# A minibinder for a LytTr DNA-binding domain protein

The target is a LytTr DNA-binding domain protein from Thomasclavelia.

Target sequence: MKLICNEKHRQKLETFFARYQELDIILVEQGIEYAGLYYTFTLNNLKSVESDLNEMLERYLIGYLAEKIHRINYQDIVYIEGFSKEAYLNTQTCQYLCHYKLYELEQLLDKYSFIRINRSIIVNINYIEYMLPELNSRYTLYMQNGIMLVLTRSYLKKFKERLEIR

Starting binder: NKELEKEVKKQFKKYQKAREARYKYIFDTNEGEDFSEAEYDRLGAEAAKRFHKYEAALAKLLQ

Folding the sequences together gives this model.
Amino acid sequence: MKLICNEKHRQKLETFFARYQELDIILVEQGIEYAGLYYTFTLNNLKSVESDLNEMLERYLIGYLAEKIHRINYQDIVYIEGFSKEAYLNTQTCQYLCHYKLYELEQLLDKYSFIRINRSIIVNINYIEYMLPELNSRYTLYMQNGIMLVLTRSYLKKFKERLEIR
Amino acid sequence: NKELEKEVKKQFKKYQKAREARYKYIFDTNEGEDFSEAEYDRLGAEAAKRFHKYEAALAKLLQ
Repeated sequence: MKLICNEKHRQKLETFFARYQELDIILVEQGIEYAGLYYTFTLNNLKSVESDLNEMLERYLIGYLAEKIHRINYQDIVYIEGFSKEAYLNTQTCQYLCHYKLYELEQLLDKYSFIRINRSIIVNINYIEYMLPELNSRYTLYMQNGIMLVLTRSYLKKFKERLEIR
Repeated sequence: NKELEKEVKKQFKKYQKAREARYKYIFDTNEGEDFSEAEYDRLGAEAAKRFHKYEAALAKLLQ
């Protein structure tokens, strides 16, 4: 977690949000300019913000690997790949089978930081480091874990609208 | 168990090759032109087969 706040409030806010340090989120106190995706808060709505952060900690998919069942937090998912009518959750370290279909996951995750980028991949936007244009209205997405994913033409319009890219 | 570790590494490598081949197919072909749904489905089936073999090997190692 990254906390952007008035420095006179920093110690109190760090104590209040201490258990959320593993969340990949940027909290910005109202009145401070910050470029990028962030969550705005005030000293008056800390309980509401805490409730939202608790929901983020509890948002997970069930993943299967080596006959074991895992809870895979949304924030740990770099991308989801679909093949042979199965979905595969990719974290920075492991891959897990998910029993939902890719289209079901697209619908479930649409209101979060996930978006489909081609016929086989749903990406977590928070793991995109940068992107480069290619021929035929394609982009290569460079992920924080060093992999490359392709955004294809059919998915470009929704992607640009979601990220507010002209 | 070194033999099981070797088997897991072997199966993981085969799985990664199958995934990369499928990913390369999307990159190398164009929708509505030379893209074949049947070939893409075949590559997906191979990747799934290899994942399940890798998973089974990993399950034996972790027992």

Every structure here is computed, and every binding outcome is a prediction drawn from those structures rather than a measurement.

## Along the second helix

What happens with p.Tyr40Phe/p.Ala45Asn, when binder Tyr40 lies against target Arg119 and Ser120, hydrogen-bonding to the latter, and binder Ala45 grazes target Ser84? Predicted affinity is about unchanged. Phe40 keeps only Arg119, while Asn45 bonds to Ser84. The starting design stays.

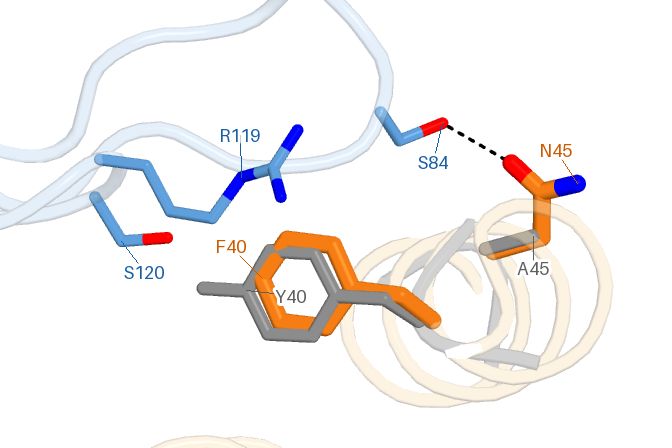
The p.Tyr40Phe/p.Ala45Asn mutations near target Ser84, Arg119 and Ser120, with old side chains gray, new ones orange and target residues blue. Throughout, dashed lines are the polar contacts of just the one model drawn; the description keeps to bonds found in a majority of the models.

Binder Gly44 skims target Phe83 and Ser84, while Glu55 rests on target Leu65 and Ala66 and bonds to the Ala66 backbone. What does p.Gly44Ala/p.Glu55His do? It is expected to hurt greatly. Ala44 presses on Phe83, and His55 keeps the backbone bond but packs only against Leu65. Crowding at either position could be responsible.

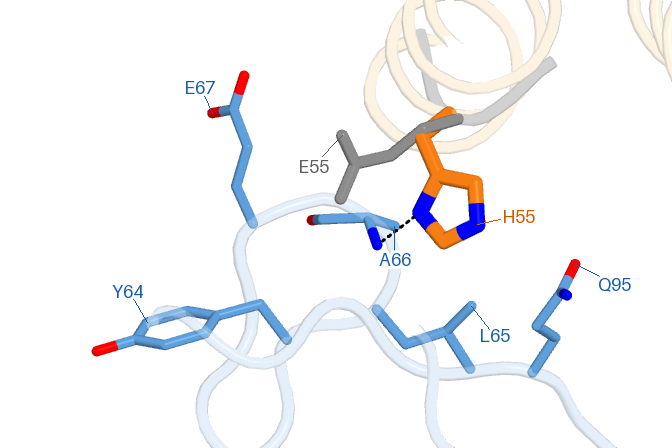
The p.Glu55His mutation beside target Leu65 and Ala66.

How does p.Phe51Glu fare, given that binder Phe51 leans on target Tyr88? The predicted effect is strongly negative, and the complex cannot be modelled reliably. A carboxylate probably suits this aromatic surface poorly.

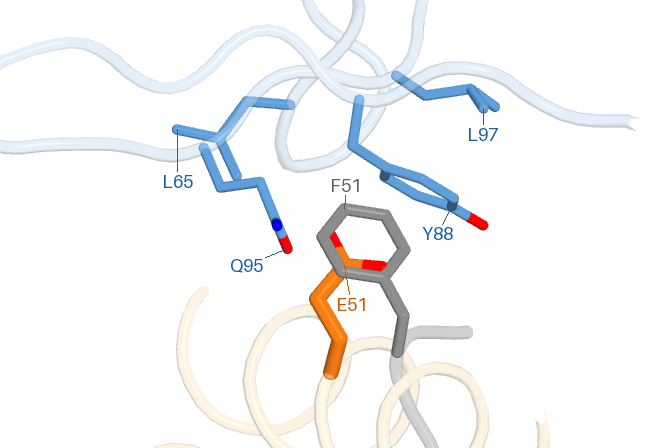
The p.Phe51Glu mutation near target Leu65, Tyr88, Gln95 and Leu97.

And p.Glu55Ile, replacing the glutamate that meets target Leu65 and Ala66? Predicted affinity is far lower, with no dependable binding arrangement. Isoleucine branches close to its backbone and may fit badly here.

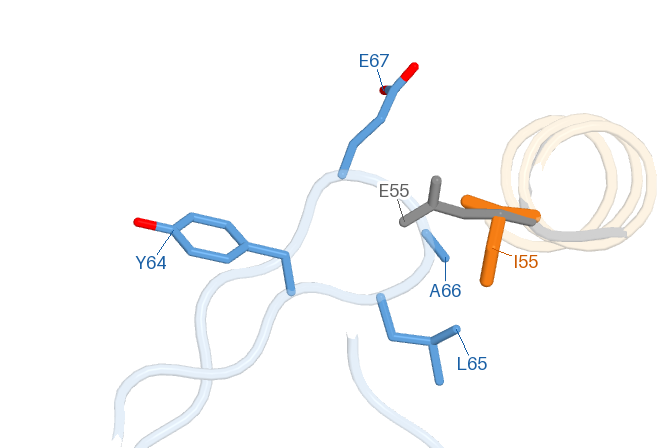
The p.Glu55Ile variant laid onto the earlier design's pose, beside target Leu65 and Ala66.

## The first helix, the loop and their neighbors

Binder Arg22 forms a salt bridge with target Glu81, bonds to the Gly82 backbone and touches Phe83, while binder Phe27 bonds through its backbone to target Arg138. What comes of p.Arg22His/p.Phe27Arg? This step is expected to help, and it becomes the best design so far. His22 keeps only Phe83, Arg27 retains the backbone bond, and binder Arg19 now packs against Glu81. These contacts do not clearly explain the gain, and neither mutation can be credited alone.

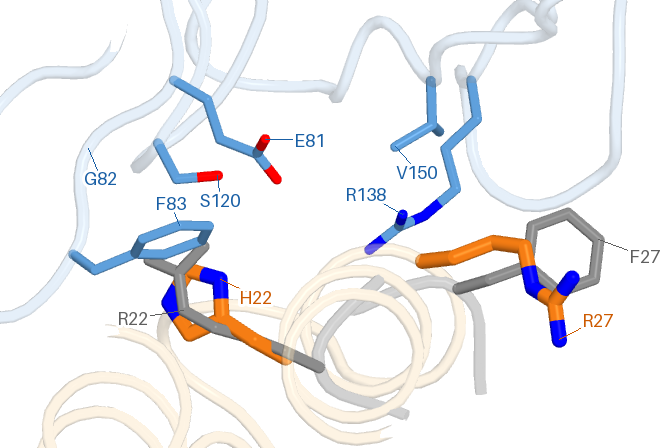
The p.Arg22His/p.Phe27Arg mutations near target Glu81, Phe83 and Arg138.

What about p.Glu33Pro/p.Tyr40Phe, where the binder's loop residue Glu33 pairs with target Arg153, and Tyr40 touches target Arg119 and Ser120? It is predicted to be harmless, but is not kept. Pro33 makes no lasting contact and Phe40 holds only Arg119, so the salt bridge seems dispensable.

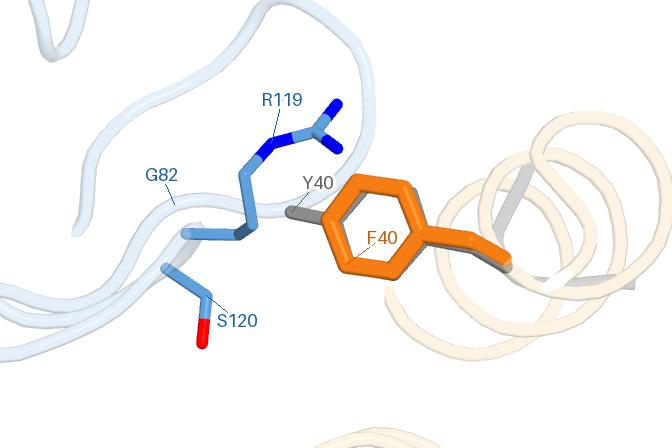
The p.Tyr40Phe mutation beside target Gly82, Arg119 and Ser120.

What does p.Ala45Asn do alone, at the alanine that brushes target Ser84? The predicted effect is neutral, and alanine stays. Asn45 again bonds to Ser84, perhaps merely replacing bonds to water.

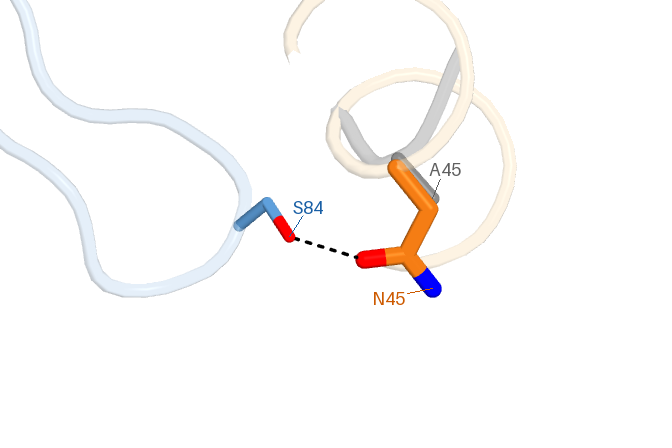
The p.Ala45Asn mutation beside target Ser84.

Binder Glu55 still meets target Leu65 and Ala66, and Ala59 sits against target Ala66 and Glu67. How does p.Glu55Met/p.Ala59Leu compare? Predicted affinity holds level, so neither mutation is retained. Leu59 keeps the same partners, while Met55 touches Leu65 without the backbone bond. Losing that bond is apparently tolerable, which points to shape as isoleucine's problem.

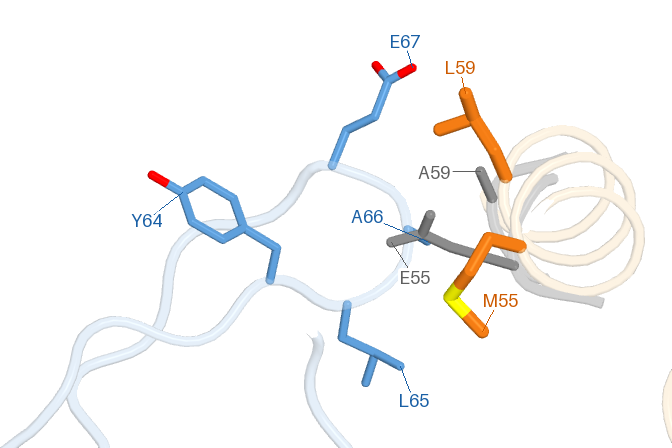
The p.Glu55Met/p.Ala59Leu mutations near target Leu65, Ala66 and Glu67.

Binder Arg19 bonds to target Tyr79 and Asn90 and forms a salt bridge with Glu81. What follows from p.Arg19Thr/p.Glu55Met, which also replaces the glutamate at target Leu65 and Ala66? It is predicted to be harmful and is set aside. Met55 packs against both those residues, but Thr19 reaches only target Phe83. Since Met55 was tolerated before, losing arginine's polar network is the likelier cause.

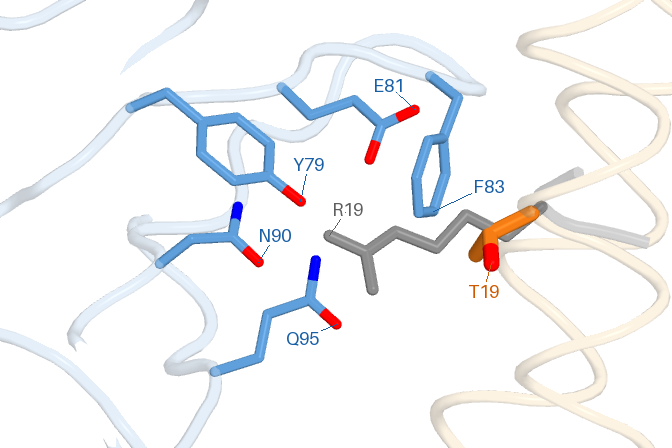
The p.Arg19Thr mutation near target Tyr79, Glu81, Phe83 and Asn90.

Where does p.Arg19Tyr/p.Glu37Asp lead, altering that same network and binder Glu37's salt bridge with target Arg119? Predicted affinity is lower. Asp37 preserves its bridge. Tyr19 bonds to target Tyr79 and Glu81 but misses Asn90 and carries no charge, again suggesting that arginine matters, although neither step isolates it.

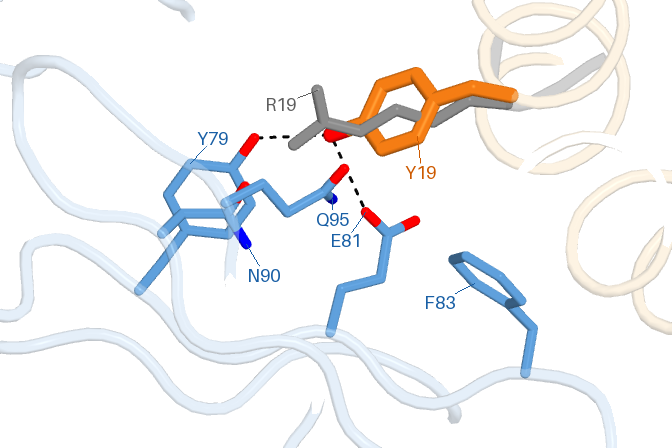
The p.Arg19Tyr mutation near target Tyr79, Glu81 and Asn90.

In the loop, binder Asn30 hydrogen-bonds to target Arg138. What changes with p.Asn30Glu? It is expected neither to help nor to hurt, and Asn30 stays. Glu30 touches target Arg119 and Thr152, bonds to the Arg119 backbone and holds Arg138 through its own backbone. Binder Ile26 and Thr29 lose their bonds to Arg138, so gains and losses may cancel.

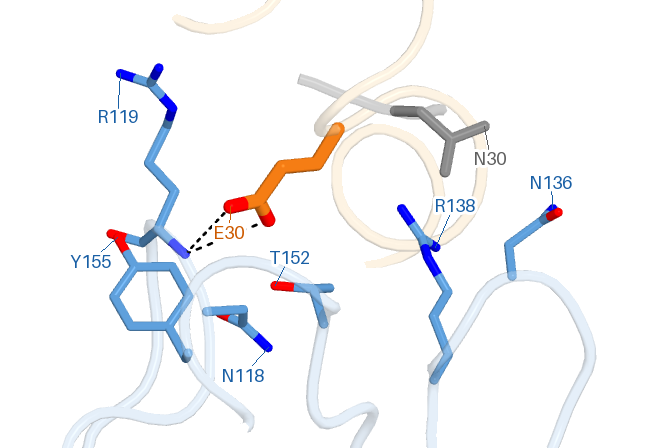
The p.Asn30Glu mutation near target Arg119, Arg138 and Thr152.

## Facing target Tyr88 and Ala66

What is the effect of p.Phe51Tyr/p.Glu55Gln, with binder Phe51 on target Tyr88 and Glu55 on target Leu65 and Ala66? The predicted effect is positive, and both mutations join the best design so far. Tyr51 keeps Tyr88, adds packing against target Leu97 and bonds to its backbone. Gln55 preserves the Ala66 backbone bond without a charge. Either could supply the gain.

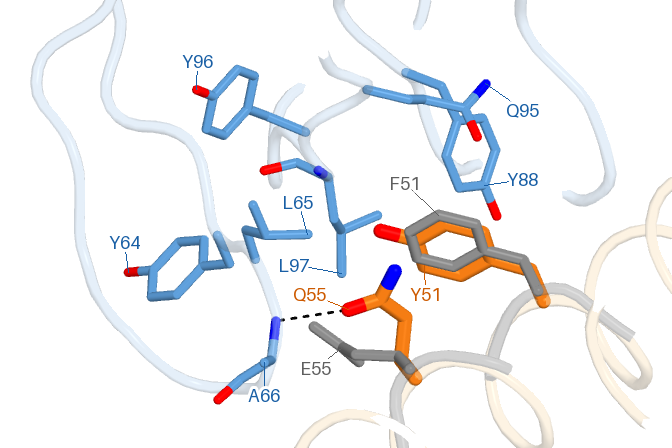
The p.Phe51Tyr/p.Glu55Gln mutations near target Ala66, Tyr88 and Leu97.

## The loop and the second helix

Binder Glu31 forms a salt bridge with target Arg119. What does shortening it with p.Glu31Asp do? Predicted affinity is higher, and the mutation is carried forward. Asp31 leaves Arg119 and bonds to target Thr152 and to both the side chain and backbone of Ser154. The shorter carboxylate probably fits neatly at the start of this target helix, where backbone NH groups are available.

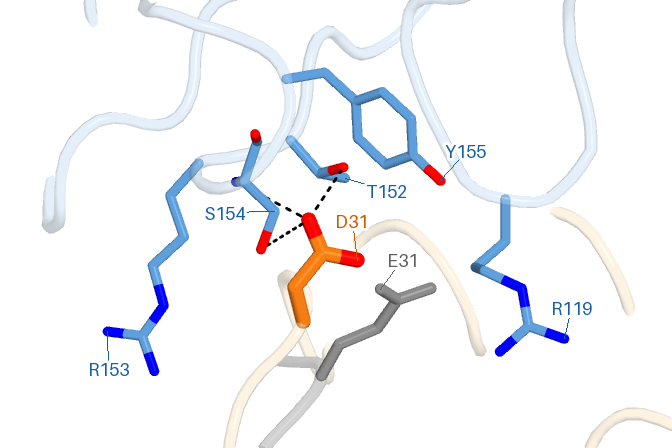
The p.Glu31Asp mutation near target Arg119, Thr152 and Ser154.

Binder Ala48 lightly brushes target Phe83, Ser84, Glu86 and Tyr88, while Tyr51 contacts target Tyr88, Gln95 and Leu97. How does p.Ala48Ser/p.Tyr51Phe turn out? It is predicted to be harmless, though it is not adopted. Ser48 bonds to Glu86, and Phe51 keeps the packing without the Leu97 backbone bond. The ring may matter more than its hydroxyl.

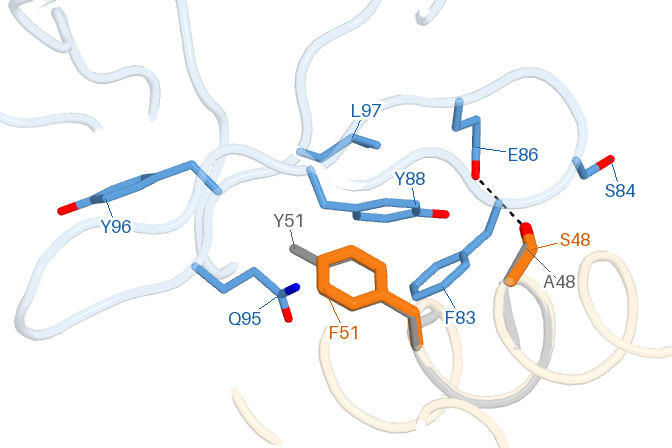
The p.Ala48Ser/p.Tyr51Phe mutations near target Glu86, Tyr88, Gln95 and Leu97.

Binder Asn30 now touches target Arg138 and bonds to the backbones of Asn136 and Arg153. What results from p.Asn30Gln/p.Tyr51Met, which also replaces the ring on target Tyr88, Gln95 and Leu97? The step is expected to hurt. Gln30 shifts to target Asn118, Arg119 and Thr152, Met51 loses Leu97, and binder Tyr15 lets go of Gln95. Losing the ring, rearranging the loop, or both could account for it.

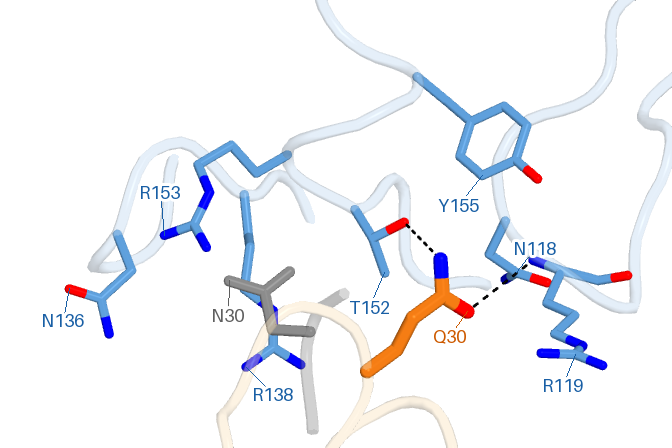
The p.Asn30Gln mutation near target Arg119, Asn136, Thr152 and Arg153.

What should we expect of p.Gly32Leu/p.Tyr40Phe, when binder Gly32 grazes target Arg153, and Tyr40 lies on target Arg119 and Ser120 and bonds to the Arg119 backbone? The predicted effect is strongly negative. Leu32 finds no stable partner, Phe40 is left with only faint contact, and the loop's contacts shift. Phe40 was tolerated earlier, so the loop may need glycine's flexibility, though Tyr40's backbone bond could also matter now.

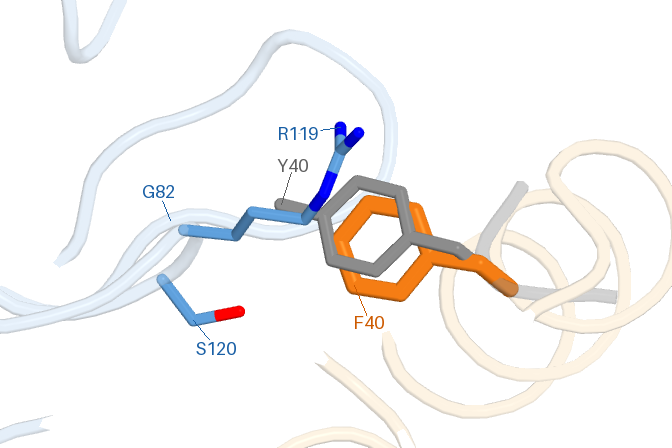
The p.Tyr40Phe mutation beside target Gly82, Arg119 and Ser120.

What does p.Ala48Ser do by itself, at the alanine skimming target Phe83, Ser84, Glu86 and Tyr88? It is predicted to be harmful, and alanine stays. Ser48 packs against Phe83 and bonds to Glu86. Taking its hydroxyl out of water may be costly, but the contacts do not explain why it was tolerated alongside Phe51.

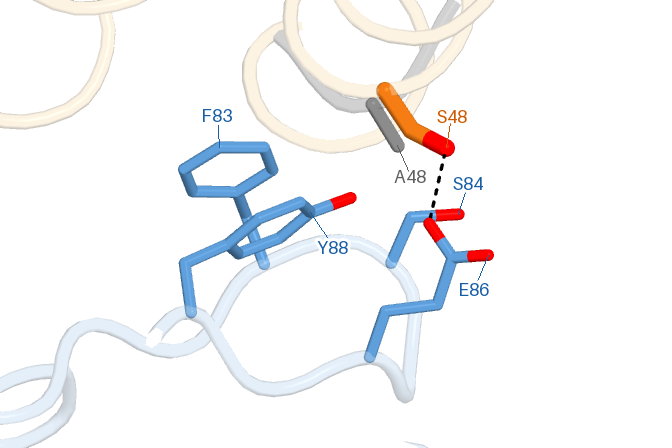
The p.Ala48Ser mutation near target Phe83, Ser84, Glu86 and Tyr88.

## The whole interface

The best design overall carries p.Arg22His/p.Phe27Arg/p.Glu31Asp/p.Phe51Tyr/p.Glu55Gln. Its predicted affinity is far higher than the starting binder's, and its interface is modelled with confidence.

Final binder: NKELEKEVKKQFKKYQKAREAHYKYIRDTNDGEDFSEAEYDRLGAEAAKRYHKYQAALAKLLQ

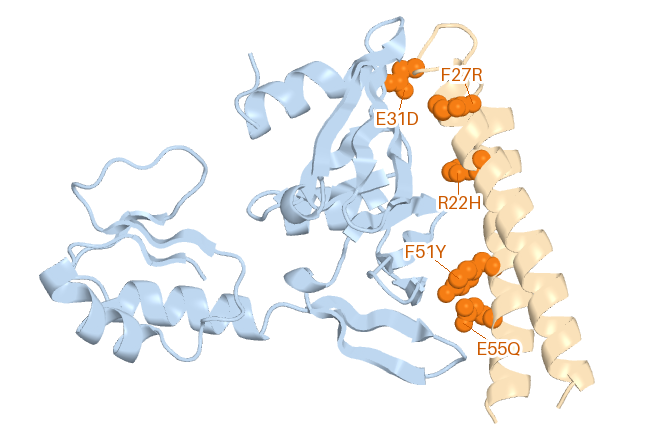
The final complex, with the target pale blue, the binder pale orange and side chains that differ from the start as orange spheres.

What, then, does this target want? On the binder's first helix, the predictions favor Arg19, whose long, charged side chain reaches target Tyr79, Glu81 and Asn90, with His22 and Arg27 favored as a pair. Binder Tyr15 and Tyr23, never varied, cover target Gln95 and Val150. In the loop, they favor a short acid at 31 for target Thr152 and Ser154 and, less certainly, glycine at 32.

On the second helix, they favor an aromatic ring at 51 against target Tyr88 and Leu97, and a flexible, unbranched side chain such as glutamine at 55 beside target Ala66. Binder Glu37 and Tyr40 hold target Arg119, and Gly44 and Ala48 are safest left as they are near target Phe83. The predictions argue against glutamate at 51, isoleucine at 55 and replacing Arg19, and against assuming that an extra hydrogen bond will help.